Researcher: The target is an archaeal DUF424 family protein, possibly a single domain of it. The site mixes aromatic and aliphatic side chains with charged ones, so how does a nanobody cover the greasy parts while satisfying the polar groups among them?

Target sequence: MISVQFHENVVSLCDSELIGKTFEEGKHFLVVSEIFYRGEEMNKKKVIEVLKNAISINLVGKKTIAIALEEGFIQKKDIIHIQGVPHVQIYAF

Starting nanobody: QVQLQESGGGSVQAGGSLKLSCAASGRTFYLLSIGWFRQAPGQDREFVATIIGDVFTRYADSVKGRFTISRDNAKNTGYLQMNSLKPEDTAVYYCAASYQQGGSLAEDYQYWGQGTQVTVSS

Modelled complex:
Amino acid sequence: MISVQFHENVVSLCDSELIGKTFEEGKHFLVVSEIFYRGEEMNKKKVIEVLKNAISINLVGKKTIAIALEEGFIQKKDIIHIQGVPHVQIYAF
Amino acid sequence: QVQLQESGGGSVQAGGSLKLSCAASGRTFYLLSIGWFRQAPGQDREFVATIIGDVFTRYADSVKGRFTISRDNAKNTGYLQMNSLKPEDTAVYYCAASYQQGGSLAEDYQYWGQGTQVTVSS
Repeated sequence: MISVQFHENVVSLCDSELIGKTFEEGKHFLVVSEIFYRGEEMNKKKVIEVLKNAISINLVGKKTIAIALEEGFIQKKDIIHIQGVPHVQIYAF
Repeated sequence: QVQLQESGGGSVQAGGSLKLSCAASGRTFYLLSIGWFRQAPGQDREFVATIIGDVFTRYADSVKGRFTISRDNAKNTGYLQMNSLKPEDTAVYYCAASYQQGGSLAEDYQYWGQGTQVTVSS
């Protein structure tokens, strides 16, 4: 459903069906790499818990981003689209 | 935090080669996309190349076939092999990095090195 991977400095959350695909539009491209995005499959409830505790996040896909929007973790202005695939990145420095 | 330091710049005659290195601090280098940009005096910073994961690469049209981007995750180092250098390749070259898995715009990259000068004389 949604693949969640915990990295030292960022949590990735991605619609599982997008992993391994590449999206390209103009000068923008999004590589949904296995090493970065593949992790534990989580339902909506667990995804919300992850987002509550995350500082830096990288989100890919309509399902993942819908949850983050509905629950107030991101704003519409945070979202970019590449070939219709929504992507959000928010990094704490 | 990720910190980047370029090396390998210098002066070379046209037709020559240089290999730039980008050393990264921290334990997360293998997660980063690595980009190279360059800036000549009086010009905007220009995209040169990017590598994402181990195999996905993209190049600016002006360097295709002459430059090769690569990385060695065990050494936390990215590389830019520059062959058949031309005077118009003269610039400060910057290494950049991002957890974003794509992009050819400077805005796509969150971490930047200090730059290394490459000078190509005719």

Modeller: Every structure and outcome here is computed, and none reflects a measured affinity. Numbering runs sequentially along each chain, without an antibody scheme. Substitutions are always in the binder, and the baseline is the best design so far.

Researcher: The first trial is R58F+Q101V. R58 in CDR2 forms a salt bridge with target E24 and touches F29. Q101 in CDR3 hydrogen-bonds to target V31 and S33 and lies against F36 and Y37. What happens?

Modeller: The pair is predicted to destabilize the complex. F58 keeps target F29 but cannot form the salt bridge, V101 touches only H87, and binder T50 loses F29. Giving up polar partners at both positions probably accounts for it.

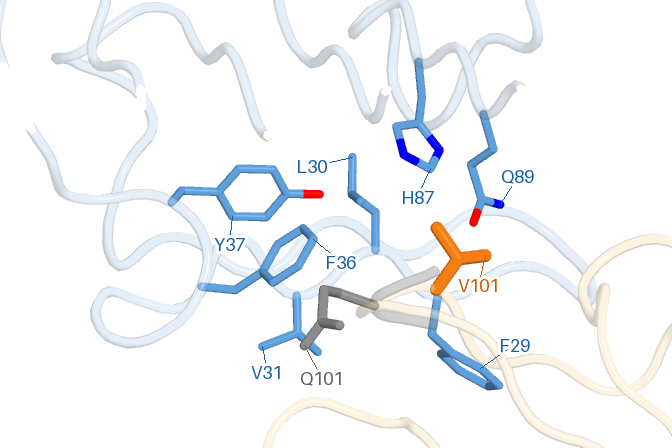
Q101V near target V31, F36, Y37 and H87, with the old side chain gray, the new one orange and target residues blue. Each close-up shows one of several predicted models, with close polar atoms joined by dashes; the text follows the consensus of the predictions, so the two can differ.

Researcher: What about L31Y+Y99W+Q101N+S104G? L31 in CDR1 touches target H7 and F36. In CDR3, Y99 contacts target V10, F36 and Y91 and hydrogen-bonds to N9 and N58, Q101 holds V31 and S33, and S104 bonds to the backbone of K27.

Modeller: This is superior by the score and becomes the baseline. Y31 keeps the same partners, W99 rests on target V10 and Y91, N101 meets L30 and bonds to the V31 backbone, and G104 pairs backbone to backbone with K27. Larger rings may cover the hydrophobic surface better, but no single substitution can take the credit.

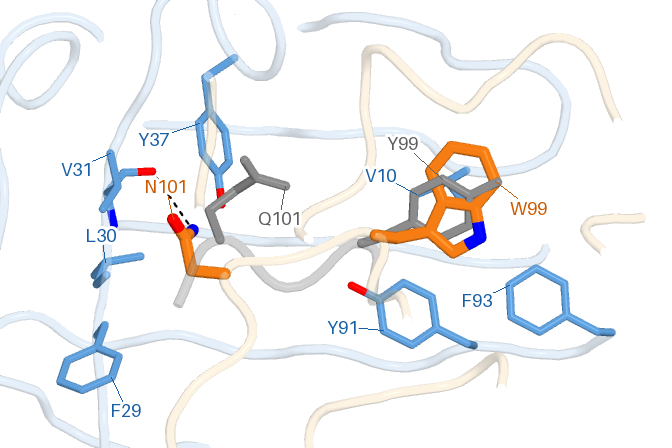
Y99W and Q101N among target V10, L30, V31 and Y91.

Researcher: And G102T+Y111E, both in CDR3? G102 only grazes target F29, while Y111 lies against F93.

Modeller: That design is inferior by the score. T102 gains nothing, E111 has no lasting contact, and binder Q110 also loses target F93. A carboxylate is probably a poor replacement for a ring beside that phenylalanine.

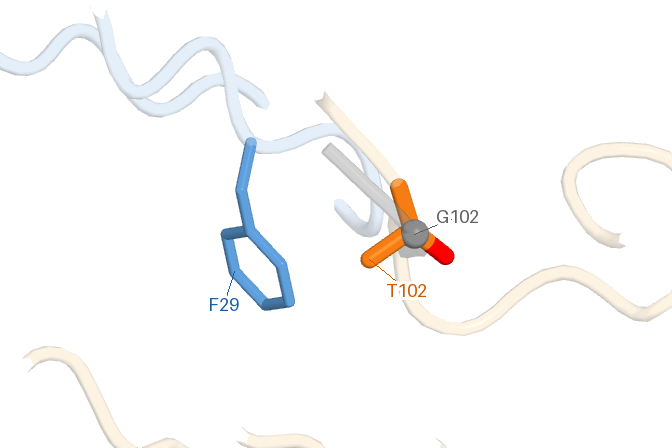
G102T beside target F29.

Researcher: In I52Y+L105D, the CDR2 isoleucine starts against target F29 and V31, and the CDR3 leucine against K27. How does it fare?

Modeller: It is predicted to destabilize the complex greatly. Y52 retains only target V31, and D105 touches H28 without forming a salt bridge to K27. Binder N101 trades its packing against V31 for a hydrogen bond to H87. The tyrosine may fit poorly, or the aspartate may remove useful nonpolar surface.

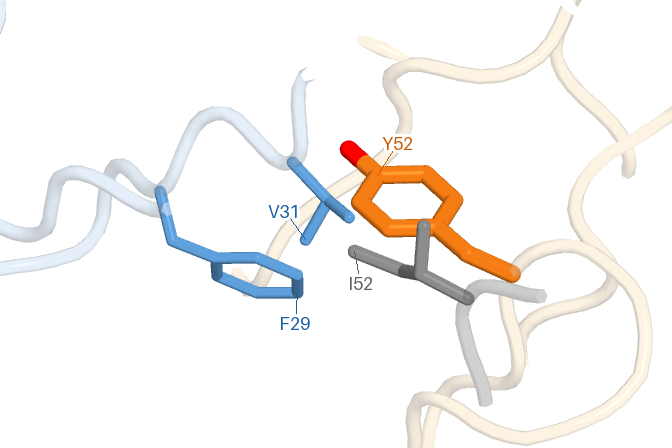
I52Y beside target F29 and V31.

Researcher: Y31L+I52V+W99Y+N101Q restores three starting residues and trims I52. In the baseline, Y31 touches target H7 and F36, I52 touches F29 and V31, W99 touches V10 and Y91, and N101 touches L30 and V31.

Modeller: The result is inferior by the score. L31 keeps the same partners, and Y99 and Q101 recover many of their original contacts, including hydrogen bonds to target N9 and S33. However, V52 loses F29 and binder Q110 loses F93. The lost packing may outweigh the regained bonds.

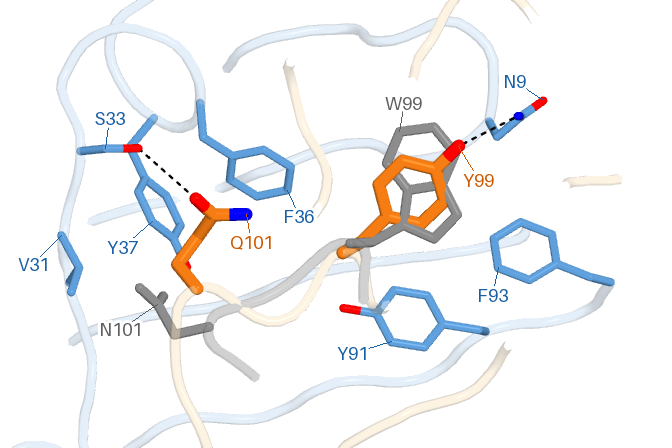
W99Y and N101Q near target N9, V31, S33, F36 and Y91.

Researcher: Take T50G+R58E in CDR2. Both original residues touch target F29, and R58 pairs with E24.

Modeller: This is far inferior by the score, and the binder cannot be placed reliably. I infer that E58 would repel target E24, while glycine would leave F29 less covered.

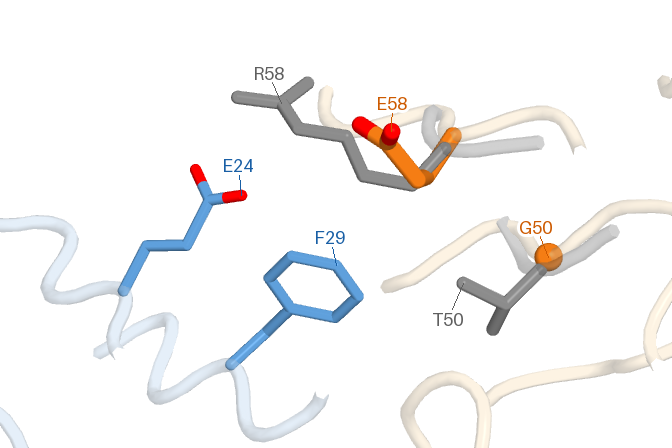
R58E and T50G with target E24 and F29.

Researcher: What of Y30I+W99L? Y30 in CDR1 leans on target I35, and W99 on V10 and Y91.

Modeller: Together they are predicted to destabilize the complex. I30 still meets target I35, but L99 reaches only Y91. Leucine is probably too small to span the surface that tryptophan covers.

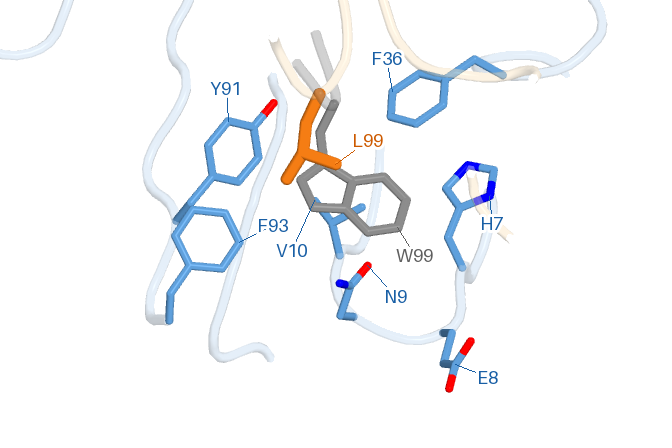
W99L near target V10, F36, Y91 and F93.

Researcher: Next is T28K+Q110L. T28 in CDR1 brushes target E8, and Q110 in CDR3 lies against Y91 and F93.

Modeller: By the score, it is inferior. K28 stays only marginally in touch with target E8, so the opposite charges yield no salt bridge. L110 loses F93, and binder N101 loses its packing against V31, which together may explain the decline.

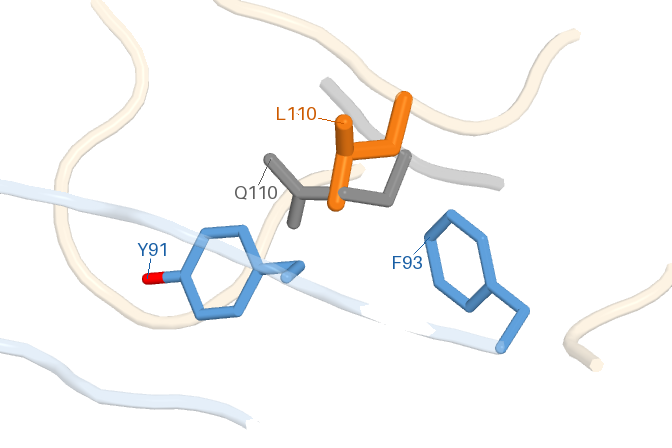
Q110L beside target Y91 and F93.

Researcher: How about Q100G+L105Y in CDR3? In the baseline, Q100 makes only faint contact with target N58, and L105 touches K27.

Modeller: These are predicted to stabilize the complex, and both carry forward. G100 has only glancing contacts, but Y105 covers target K27 and H28, and binder W99 gains F36. Glycine may let the loop settle while tyrosine supplies a broader face, though their contributions are not separated.

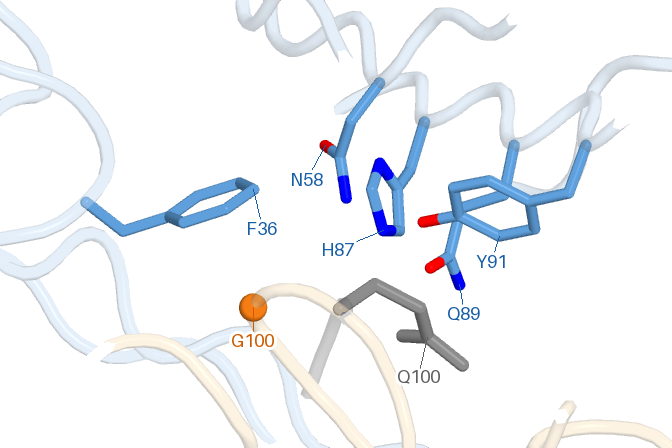
Q100G near target F36, N58 and Q89.

Researcher: Consider F56I+R58K in CDR2. F56 spans target T22, F29 and V31, while R58 touches F29 and forms its salt bridge with E24.

Modeller: A large destabilization of the complex is predicted. K58 preserves the salt bridge and the F29 contact, but I56 reaches only V31. Binder W99 also loses a backbone hydrogen bond to target Y91. The missing ring is the likelier cause, although lysine may contribute.

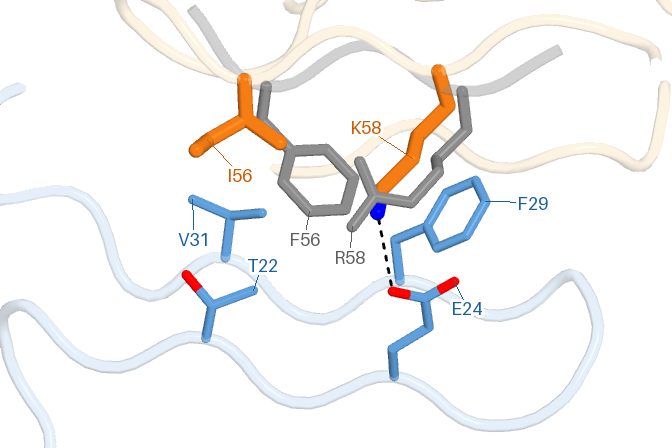
F56I and R58K with target T22, E24, F29 and V31.

Researcher: Then Y30R+I34V, both in CDR1. Y30 touches target I35, and I34 has no persistent contact with the target.

Modeller: The pair is superior by the score and forms the new baseline. R30 still lies against target I35, as the aliphatic stem of arginine allows, and V34 stays out of contact. The contacts do not explain the gain.

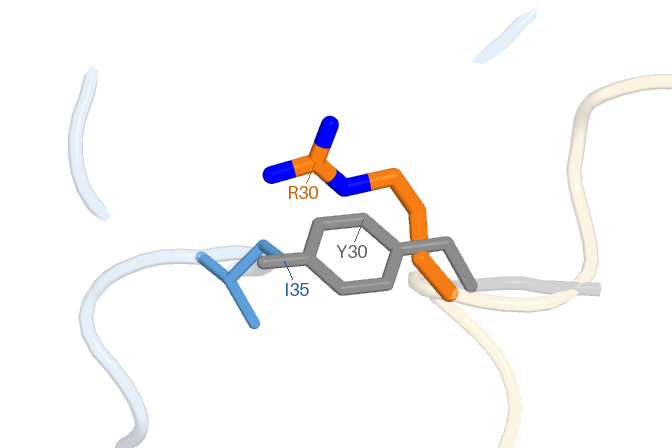
Y30R beside target I35.

Researcher: What does Y31M+T50V do? Y31 now contacts target H7, I35 and F36, and T50 contacts F29.

Modeller: It is about level by the score, so the baseline stands. M31 keeps only target I35, and V50 keeps F29. Valine resembles threonine in shape, which suggests the hydroxyl is dispensable, though opposing effects could cancel.

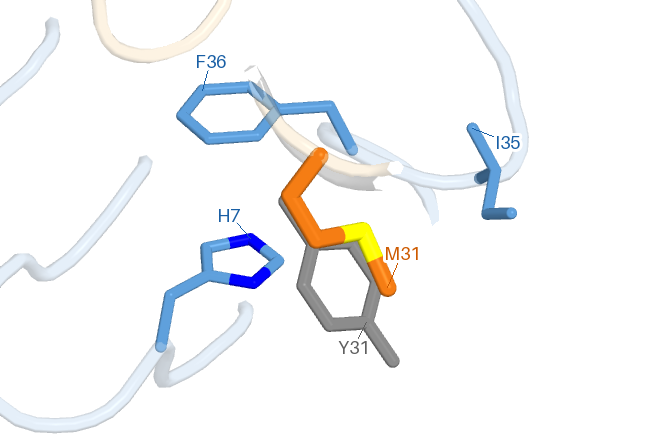
Y31M near target H7, I35 and F36.

Researcher: Take R30W+W99I+G100R+G103M. R30 touches target I35. W99 now contacts H7, V10, F36, Y91 and F93, with a backbone hydrogen bond to Y91. G100 skims target F36 and N58, and G103 skims K27 and F29.

Modeller: This set is predicted to destabilize the complex severely, and no trustworthy binding arrangement emerges. Removing the broad indole while putting long side chains in place of two glycines could both strip packing and crowd CDR3.

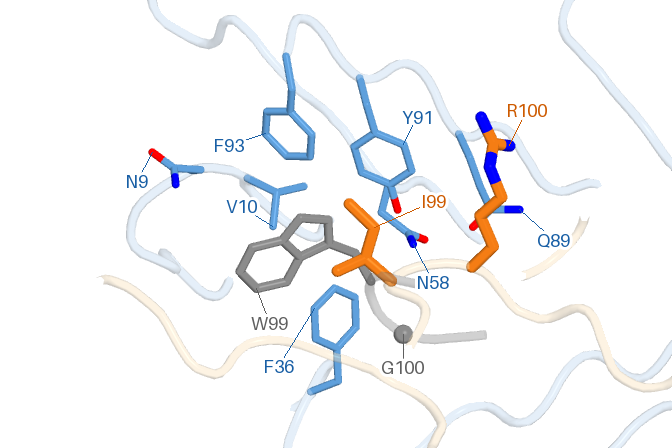
W99I and G100R near target V10, F36, N58 and Y91.

Researcher: And F56N+G102S? F56 covers target T22, F29 and V31, while G102 has just a slight contact with F29.

Modeller: The design is far inferior by the score. S102 gains target L30 and a hydrogen bond to Q89, but N56 retains only V31. Binder Y31 loses F36, and N101 loses a hydrogen bond to Y37. The new polar contact apparently cannot make up for the lost ring and these shifts.

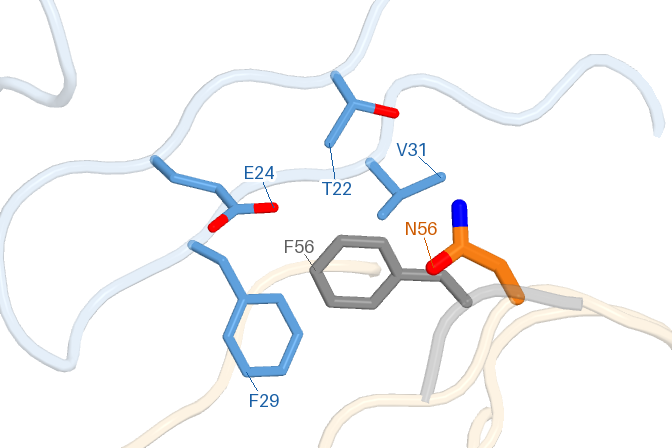
F56N near target T22, F29 and V31.

Researcher: In T28P+I52R, the threonine starts against target E8 and the isoleucine against F29 and V31. What follows?

Modeller: Strong destabilization of the complex is predicted, with the binder's position left uncertain. Arginine would bring bulk and charge to a hydrophobic patch, and proline might also distort CDR1.

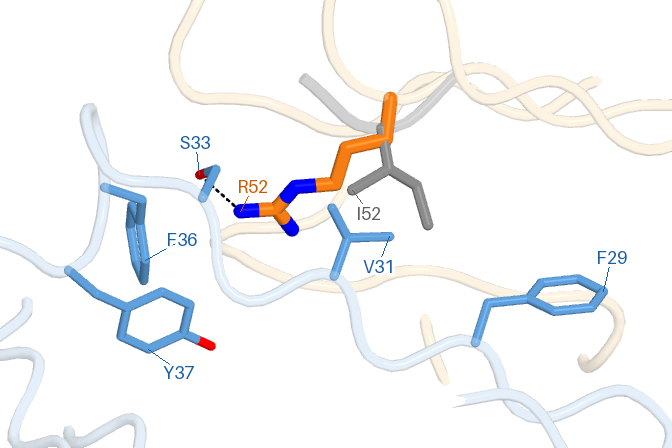
I52R near target F29, V31 and F36.

Researcher: What about I52Y+F56M? Both original residues contact target F29 and V31, and F56 also reaches T22.

Modeller: It comes out far inferior by the score. Y52 keeps both partners this time, but M56 holds only target V31. A ring at 52 does not appear to compensate for losing the one at 56.

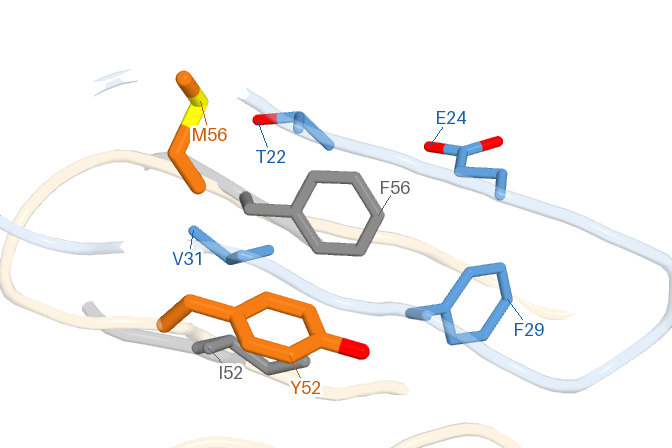
F56M and I52Y with target T22, F29 and V31.

Researcher: Which design is best overall?

Modeller: The one carrying Y30R+L31Y+I34V+Y99W+Q100G+Q101N+S104G+L105Y. It is far superior to the start by the score, and its interface is predicted with confidence.

Final nanobody: QVQLQESGGGSVQAGGSLKLSCAASGRTFRYLSVGWFRQAPGQDREFVATIIGDVFTRYADSVKGRFTISRDNAKNTGYLQMNSLKPEDTAVYYCAASWGNGGGYAEDYQYWGQGTQVTVSS

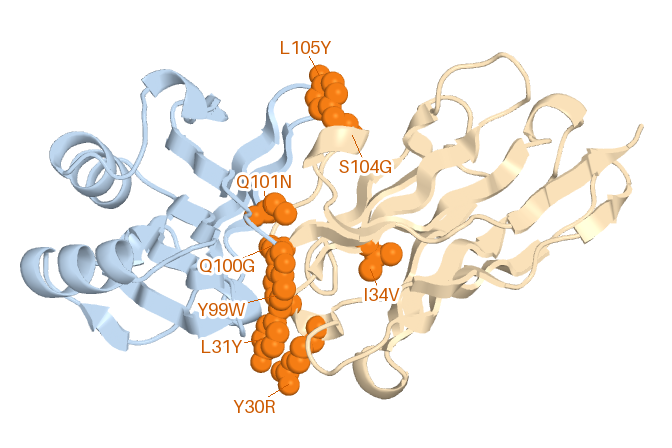
The final complex, with the target pale blue, the binder pale orange and side chains that differ from the start as orange spheres.

Researcher: So what does this target want from a binder?

Modeller: The predictions favor covering two hydrophobic patches, though every trial combines substitutions, so individual roles are inferred. Around target F29 and V31, they favor isoleucine at binder 52 and phenylalanine at 56, with a positive charge at 58 facing E24. Around target V10, F36, Y91 and F93, they favor tryptophan at binder 99, with Q110 and Y111 covering the edge.

Elsewhere in CDR3, the best design has asparagine at 101 bonding to target V31 and Y37, tyrosine at 105 against K27 and H28, and glycines at 100 and 102 to 104. Binder positions 30, 31 and 50 seem more tolerant. The predictions argue against losing the rings at 56, 99 or 111, placing charge or extra bulk at 52, putting an acid opposite target E24, and crowding the CDR3 glycines.